User: The target is PSMD12/CSN4-like N-terminal domain-containing protein.

Target sequence: MPFQYRQILEKALQLPGPEQLEALKAFVEAMVNENVSLVISRQLLTDFCTHLPSLPDGIAKEIYHFTLEKIQPRVISFEEQVASIRQHLATIYEKEEDWRNAALVLVGIPLETGQKLKRVN

Starting minibinder: HRRRRRRRRRRRRRRIRRQWFLAYQFVRRQLRFIRRHGLSGDDRHQVRVRKRQLVEQLEQALD

Computed backbone of the complex, before any changes:
Amino acid sequence: MPFQYRQILEKALQLPGPEQLEALKAFVEAMVNENVSLVISRQLLTDFCTHLPSLPDGIAKEIYHFTLEKIQPRVISFEEQVASIRQHLATIYEKEEDWRNAALVLVGIPLETGQKLKRVN
Amino acid sequence: HRRRRRRRRRRRRRRIRRQWFLAYQFVRRQLRFIRRHGLSGDDRHQVRVRKRQLVEQLEQALD
């Protein structure tokens, strides 16, 4: 099942601009569909996000925001992915010197569970 | 007269932009601090305190 999403992603990344945006949005919806296991969704979303920096910043921003919107009801299940997405959004806004949006996206990084940041004996 | 209005608007925009720049830098520093300290349970209280400070800083930048 995960290999089908990778094939779709590769095809979508090769599409011309307006078609690419729509295809990537559809890909996001498929990856985070409630019928997909959470483990698979995390793996696919992590891989998906490694490809977004190669896209024009305008398209990447739209896809990052769309992804955050779609996983927002389950953000606790996607904490690592949300943190990564928001950090990448911040770098895009920093390049644009859009300090307001850069700050706002970083503030939204979920830190309450601290799973990756905890190092306890 | 009209030039004074334009100068005042530009100074205000630069001040607001600088406030957001400082807010962004502050948020970045807090996140770096949290990552570096590899946090225990006590550090969750520190995270909550720093997040509250972030909100306060952003509110100041908006006003």

All structures and binding effects here are computed rather than measured, and may be mistaken.

After the binder mutation F21H, does binding go down?

Model: No, it is predicted to stay about level. In the binder's first helix, His21 rests against the target's Trp99 as Phe21 does, so either ring seems to serve. The binder shifts and picks up contacts with target Gln87, Leu106 and Val107, to no clear benefit. The starting design remains the baseline.

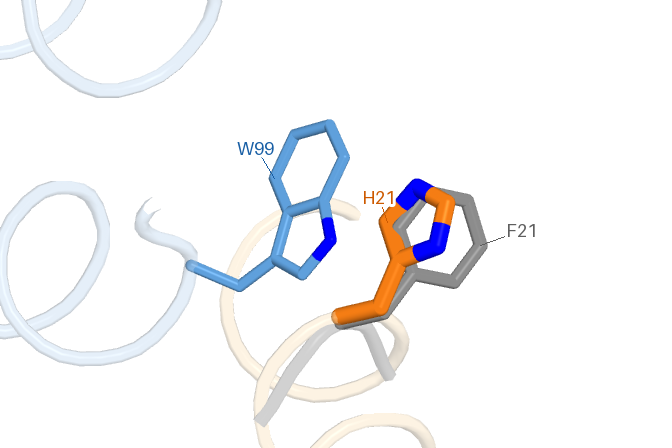
F21H beside target Trp99, with the old side chain gray, the new one orange and target residues blue. These views use one predicted model apiece and draw its polar contacts as dashes; some don't hold up in repeat predictions, and the text doesn't count them.

User: How does V27S affect the thermodynamic favourability of binding?

Model: Predicted favourability falls sharply. Val27, in the first helix, lies against target Leu106 and Val107, whereas serine keeps only Leu106. A small polar group probably covers this greasy patch poorly, and a new hydrogen bond from binder Arg35 to target Gln87 in the shifted pose does not compensate.

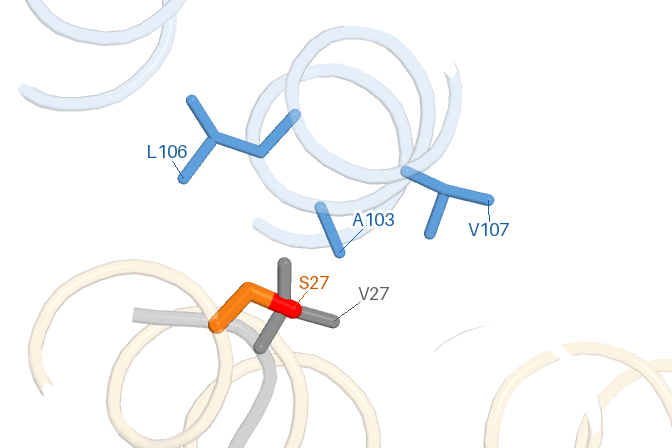
V27S with target Ala103, Leu106 and Val107.

User: Does the binder attach better after V47I?

Model: No, it is expected to attach about as before. Val47, in the second helix, touches target Leu111, while isoleucine finds no lasting partner as the binder moves. That contact appears dispensable.

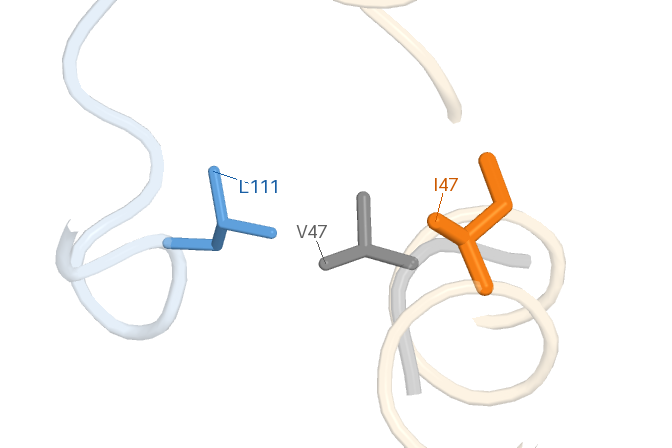
V47I with target Leu111.

User: Does I34M weaken binding?

Model: No, modelled binding holds roughly steady. Ile34, late in the first helix, leans on target Leu117. With methionine the pose changes and that contact lapses, apparently at little cost.

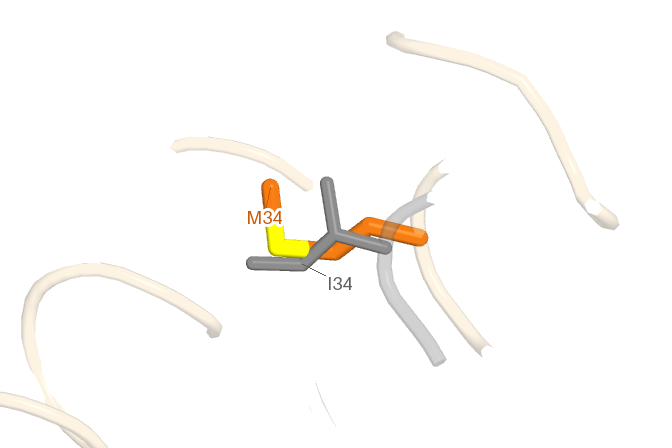
I34M, with the old binder overlaid on the new pose and no target residue near enough to draw.

User: What does Y24I/R35L do to the favourability of binding?

Model: It drops steeply in the prediction, and this variant cannot be placed reliably on the target. In the baseline's first helix, Tyr24 hydrogen-bonds to target Glu94 and nestles among Trp99, Ala102, Ala103 and Leu106, while binder Arg35 touches target Leu117. Isoleucine has neither tyrosine's ring nor its hydroxyl, a plausible cause, but the two mutations' effects cannot be separated.

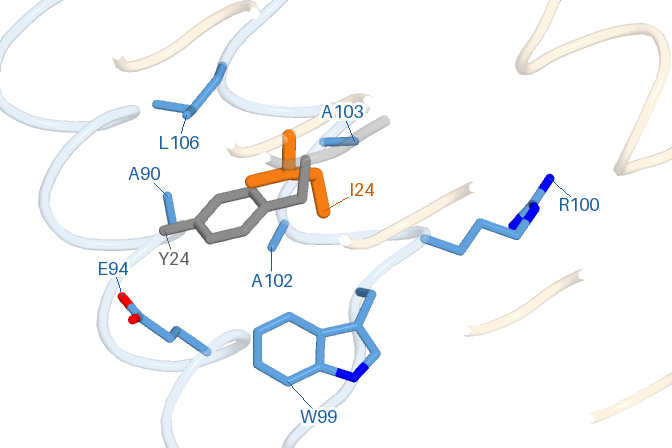
Y24I overlaid on the earlier pose, with target Ala90, Glu94, Trp99, Arg100, Ala102, Ala103 and Leu106.

User: With I34Y/K51Y, does the binder hold on better?

Model: No, it is predicted to hold less well. Binder Tyr34 loses isoleucine's contact with target Leu117. In the second helix, Lys51 grazes target Val107, Ile109 and Leu111, but Tyr51 grazes only Val107. The bulky rings may disturb the fit, although the shifted binder gains contacts through its Arg17 and Val55. Neither mutation can be blamed alone.

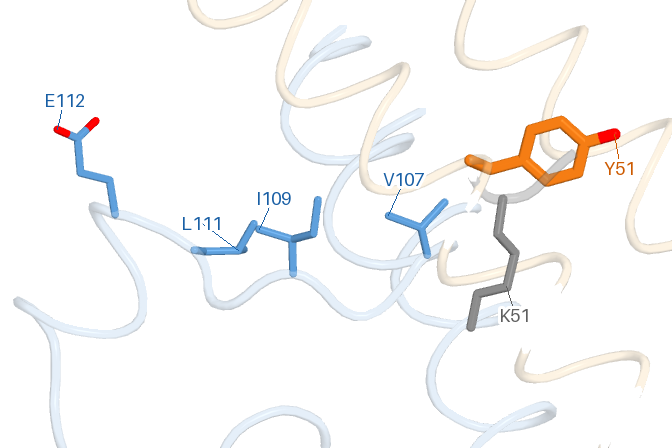
K51Y with target Val107, Ile109, Leu111 and Glu112.

User: Is binding reduced by L31Y/L39Y?

Model: No, computed binding is about level. In the first helix, Tyr31 keeps leucine's contact with target Leu106, reaches Ala83 and Gln87, and hydrogen-bonds to the Ala83 backbone as the pose adjusts. Position 39, in the binder's loop, has no stable partner either way. The added contacts bring no evident gain.

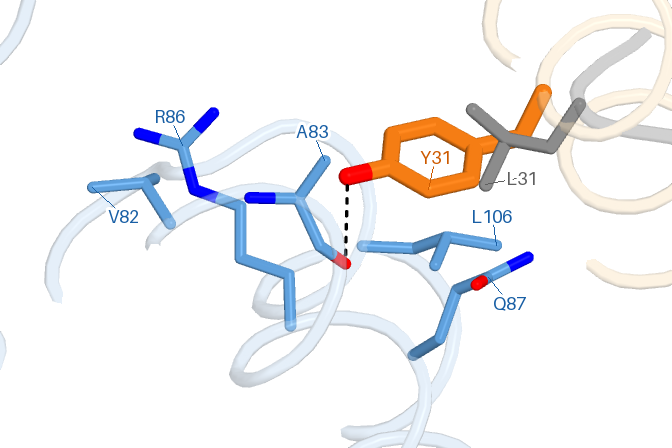
L31Y, with the old binder overlaid on the new pose, near target Val82, Ala83, Arg86, Gln87 and Leu106.

User: How does favourability respond to F21L?

Model: It is essentially unaffected in the prediction. The binder shifts, but its Leu21 still meets target Trp99, suggesting that this contact does not require an aromatic ring.

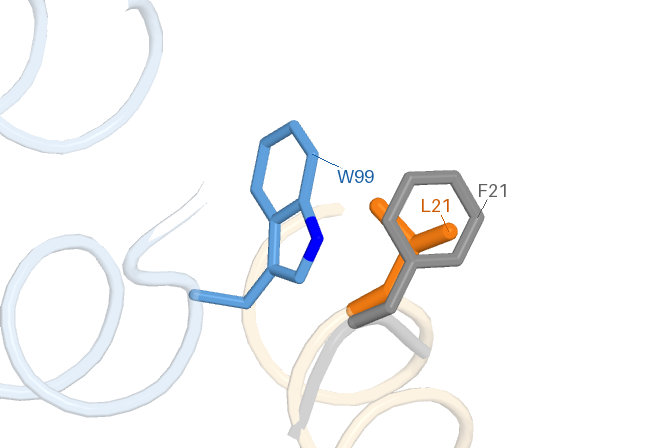
F21L with target Trp99.

User: Does L31W improve attachment?

Model: No, expected attachment is much the same. Like tyrosine, binder Trp31 adds target Ala83 and Gln87 to the Leu106 contact. The repositioned binder also gains contacts with the target's Glu97 backbone and Leu117. Position 31 seems to accept large rings without profiting from them.

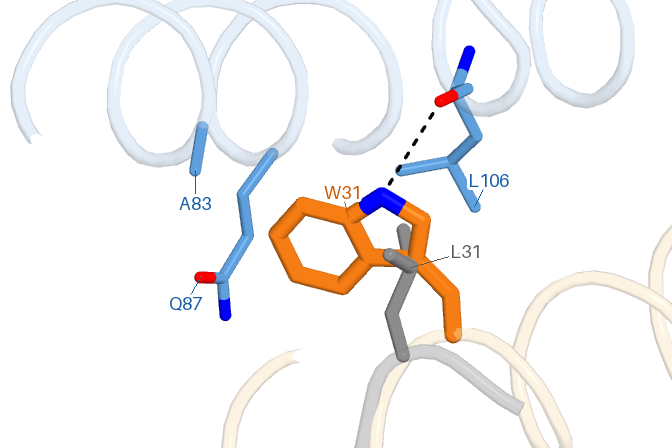
L31W, with the old binder overlaid on the new pose, near target Ala83, Gln87 and Leu106.

User: Does binding go down after R44Y?

Model: Yes, predicted binding goes down. Arg44, in the second helix, only brushes target Glu112, while tyrosine settles against Leu111 in an altered pose. These contacts do not explain the decline, though losing a positive charge near the target's glutamate might contribute.

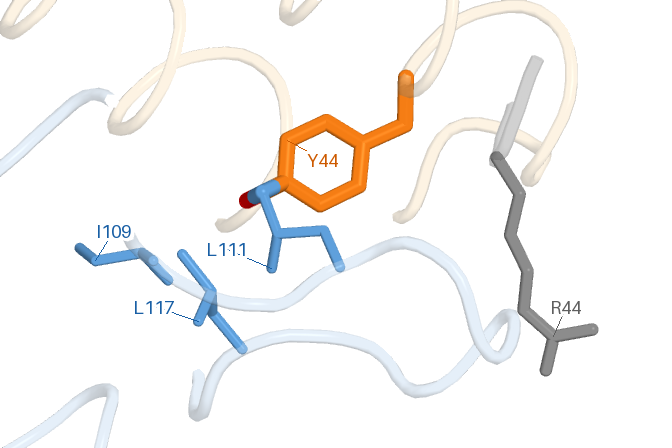
R44Y, with the old binder overlaid on the new pose, near target Ile109, Leu111 and Leu117.

User: What happens to favourability with L39I?

Model: Computed favourability hardly changes. Neither leucine nor isoleucine at this loop position engages the target consistently. Elsewhere, binder Arg28 meets target Leu106 and binder Arg44 hydrogen-bonds to the target's Leu111 backbone, without a clear advantage. The baseline is still the starting design.

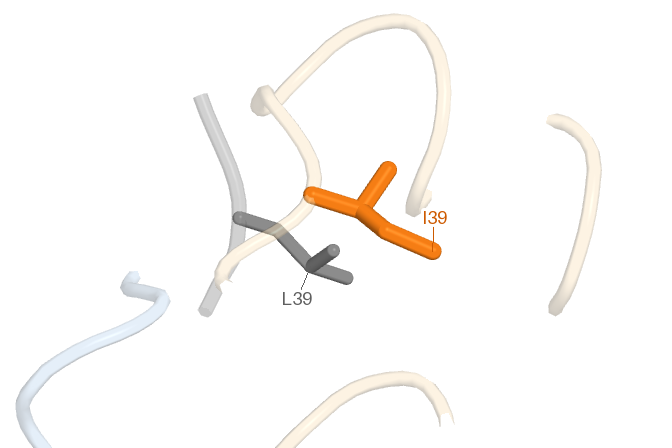
L39I, with the old binder overlaid on the new pose and no target residue near enough to draw.

User: Does the binder attach better with K51E?

Model: Yes, it is predicted to attach better, and this variant becomes the baseline. Binder Glu51 merely skims target Val107, where lysine also skims Ile109 and Leu111, so the benefit is probably indirect. As the binder shifts, its Arg28 reaches target Leu106, its Leu31 trades target Leu106 for Ile109, and its Arg44 bonds to the target's Leu111 backbone. A negative charge among the second helix's arginines may ease repulsion and steady that helix.

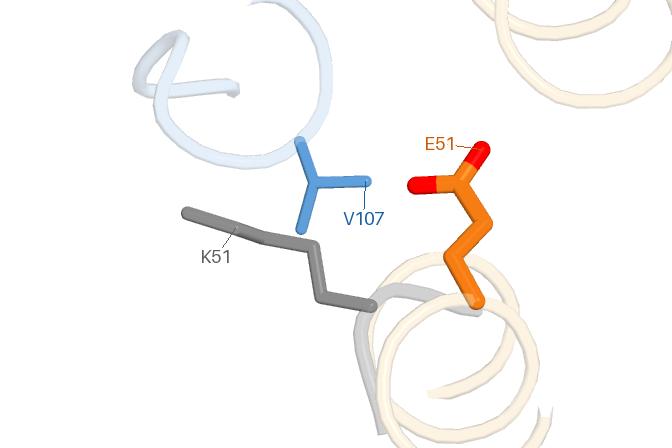
K51E, with the old binder overlaid on the new pose, near target Val107.

User: On this baseline, does F21H lower binding?

Model: No, modelled binding again stays about level. Histidine preserves phenylalanine's contact with target Trp99, which supports the idea of a tolerant position. The baseline keeps Phe21.

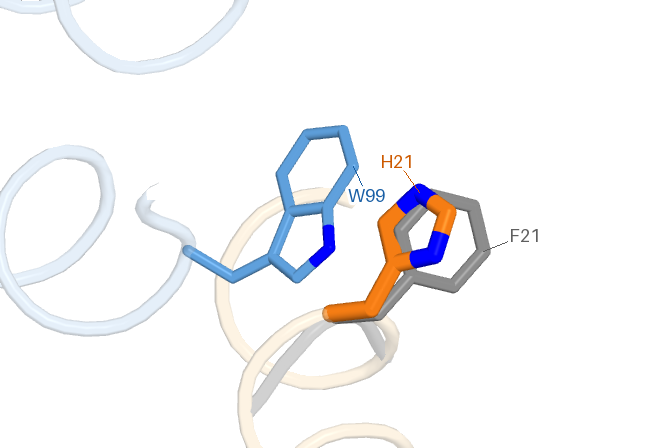
F21H with target Trp99.

User: How is favourability affected by G41L/V47I?

Model: It goes up in the prediction, and both mutations join the baseline. Near the start of the second helix, Gly41 has no lasting target contact, whereas Leu41 lies against target Glu112. Binder position 47 now lacks a steady partner with either side chain. Leucine adds surface and generally suits a helix better than glycine, but G41L is not tried alone, so the credit belongs to the pair.

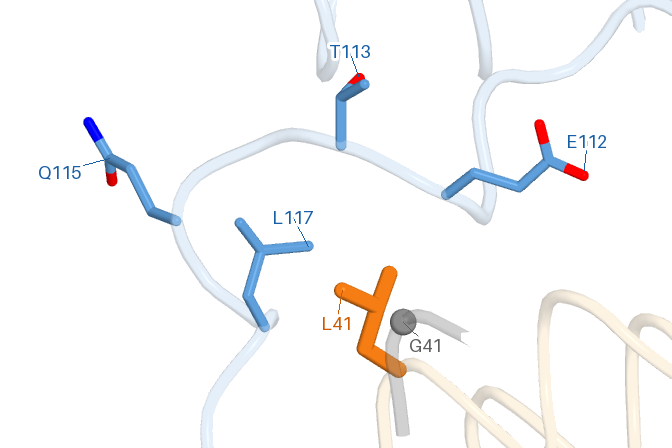
G41L with target Glu112, Thr113, Gln115 and Leu117.

User: After R35A, does the binder hold the target better?

Model: Yes, it is expected to hold better, so R35A is carried forward too. Binder Arg35 only just reaches target Ala83 and Gln87, while Ala35 sits against Leu117 and Val120. Binder Leu31 exchanges target Gln87 for Leu106 and Leu111, and binder Arg28 hydrogen-bonds to the target's Asn121 backbone. Trimming a long charged side chain probably lets the target's nonpolar loop residues close against the first helix.

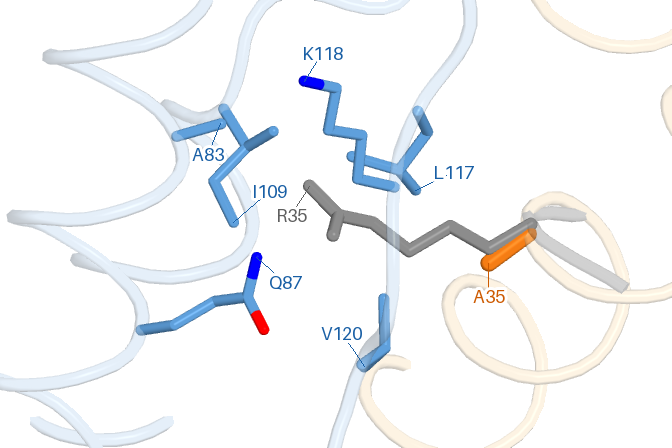
R35A with target Ala83, Gln87, Ile109, Leu117, Lys118 and Val120.

User: Does binding decrease with R48K/E51A?

Model: Yes, predicted binding decreases, so the baseline stands. In the second helix, Arg48 hydrogen-bonds to the backbones of target Val107 and Ile109 and lies against Val107 and Leu111. Lysine keeps Ile109 and Leu111 and forms a salt bridge with Glu112, but loses Val107. Binder Ala51, like glutamate, only grazes target Val107.

Elsewhere, the binder's Arg32 and Arg44 gain contacts while its Leu31, Ala35 and Leu41 lose some. Giving up arginine's broad hydrogen-bonding group, the negative charge at 51, or both could be responsible.

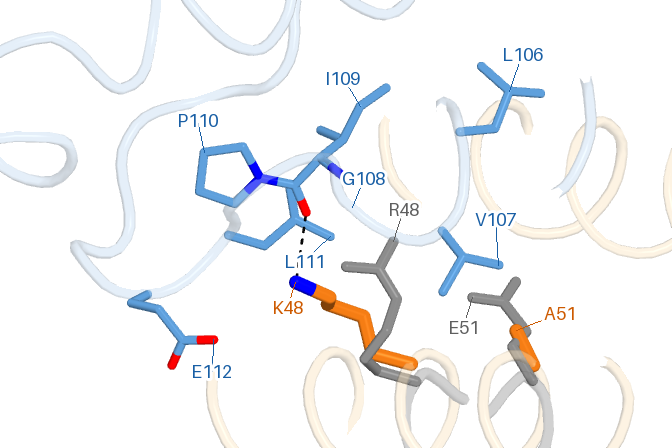
R48K/E51A with the target stretch from Leu106 to Glu112.

User: Which design is best overall, and what does this target want from a binder?

Model: The best carries R35A/G41L/V47I/K51E. It is predicted to bind far better than the start, with a confidently modelled interface.

Final sequence: HRRRRRRRRRRRRRRIRRQWFLAYQFVRRQLRFIARHGLSLDDRHQIRVRERQLVEQLEQALD

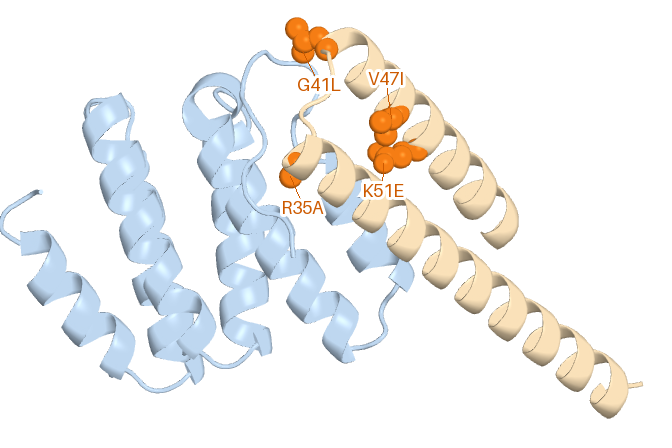
The whole final complex, with the target pale blue, the binder pale orange and side chains that differ from the start as orange spheres.

The predictions favour aromatic and nonpolar side chains along the first helix. Binder Trp20 and Tyr24 cover the region around target Trp99 and Ala103, with the tyrosine bonding to Glu94, and binder Val27 covers target Leu106 and Val107. Further along, binder Leu31, Ile34 and a small Ala35 accommodate the target's loop residues Leu111, Leu117 and Val120.

On the second helix, they favour Arg44 and Arg48 for hydrogen bonds to the target's backbone, glutamate at 51, and Leu41 together with Ile47. Binder Arg17, Arg52 and Glu59 add salt bridges to target Glu97, Glu112 and Arg100, respectively.

Binder positions 21, 31 and 39 tolerate the replacements tried, but extra bulk or contacts do not assure a gain. The predictions argue against serine at 27, tyrosine at 44, and the combinations Y24I/R35L, I34Y/K51Y and R48K/E51A.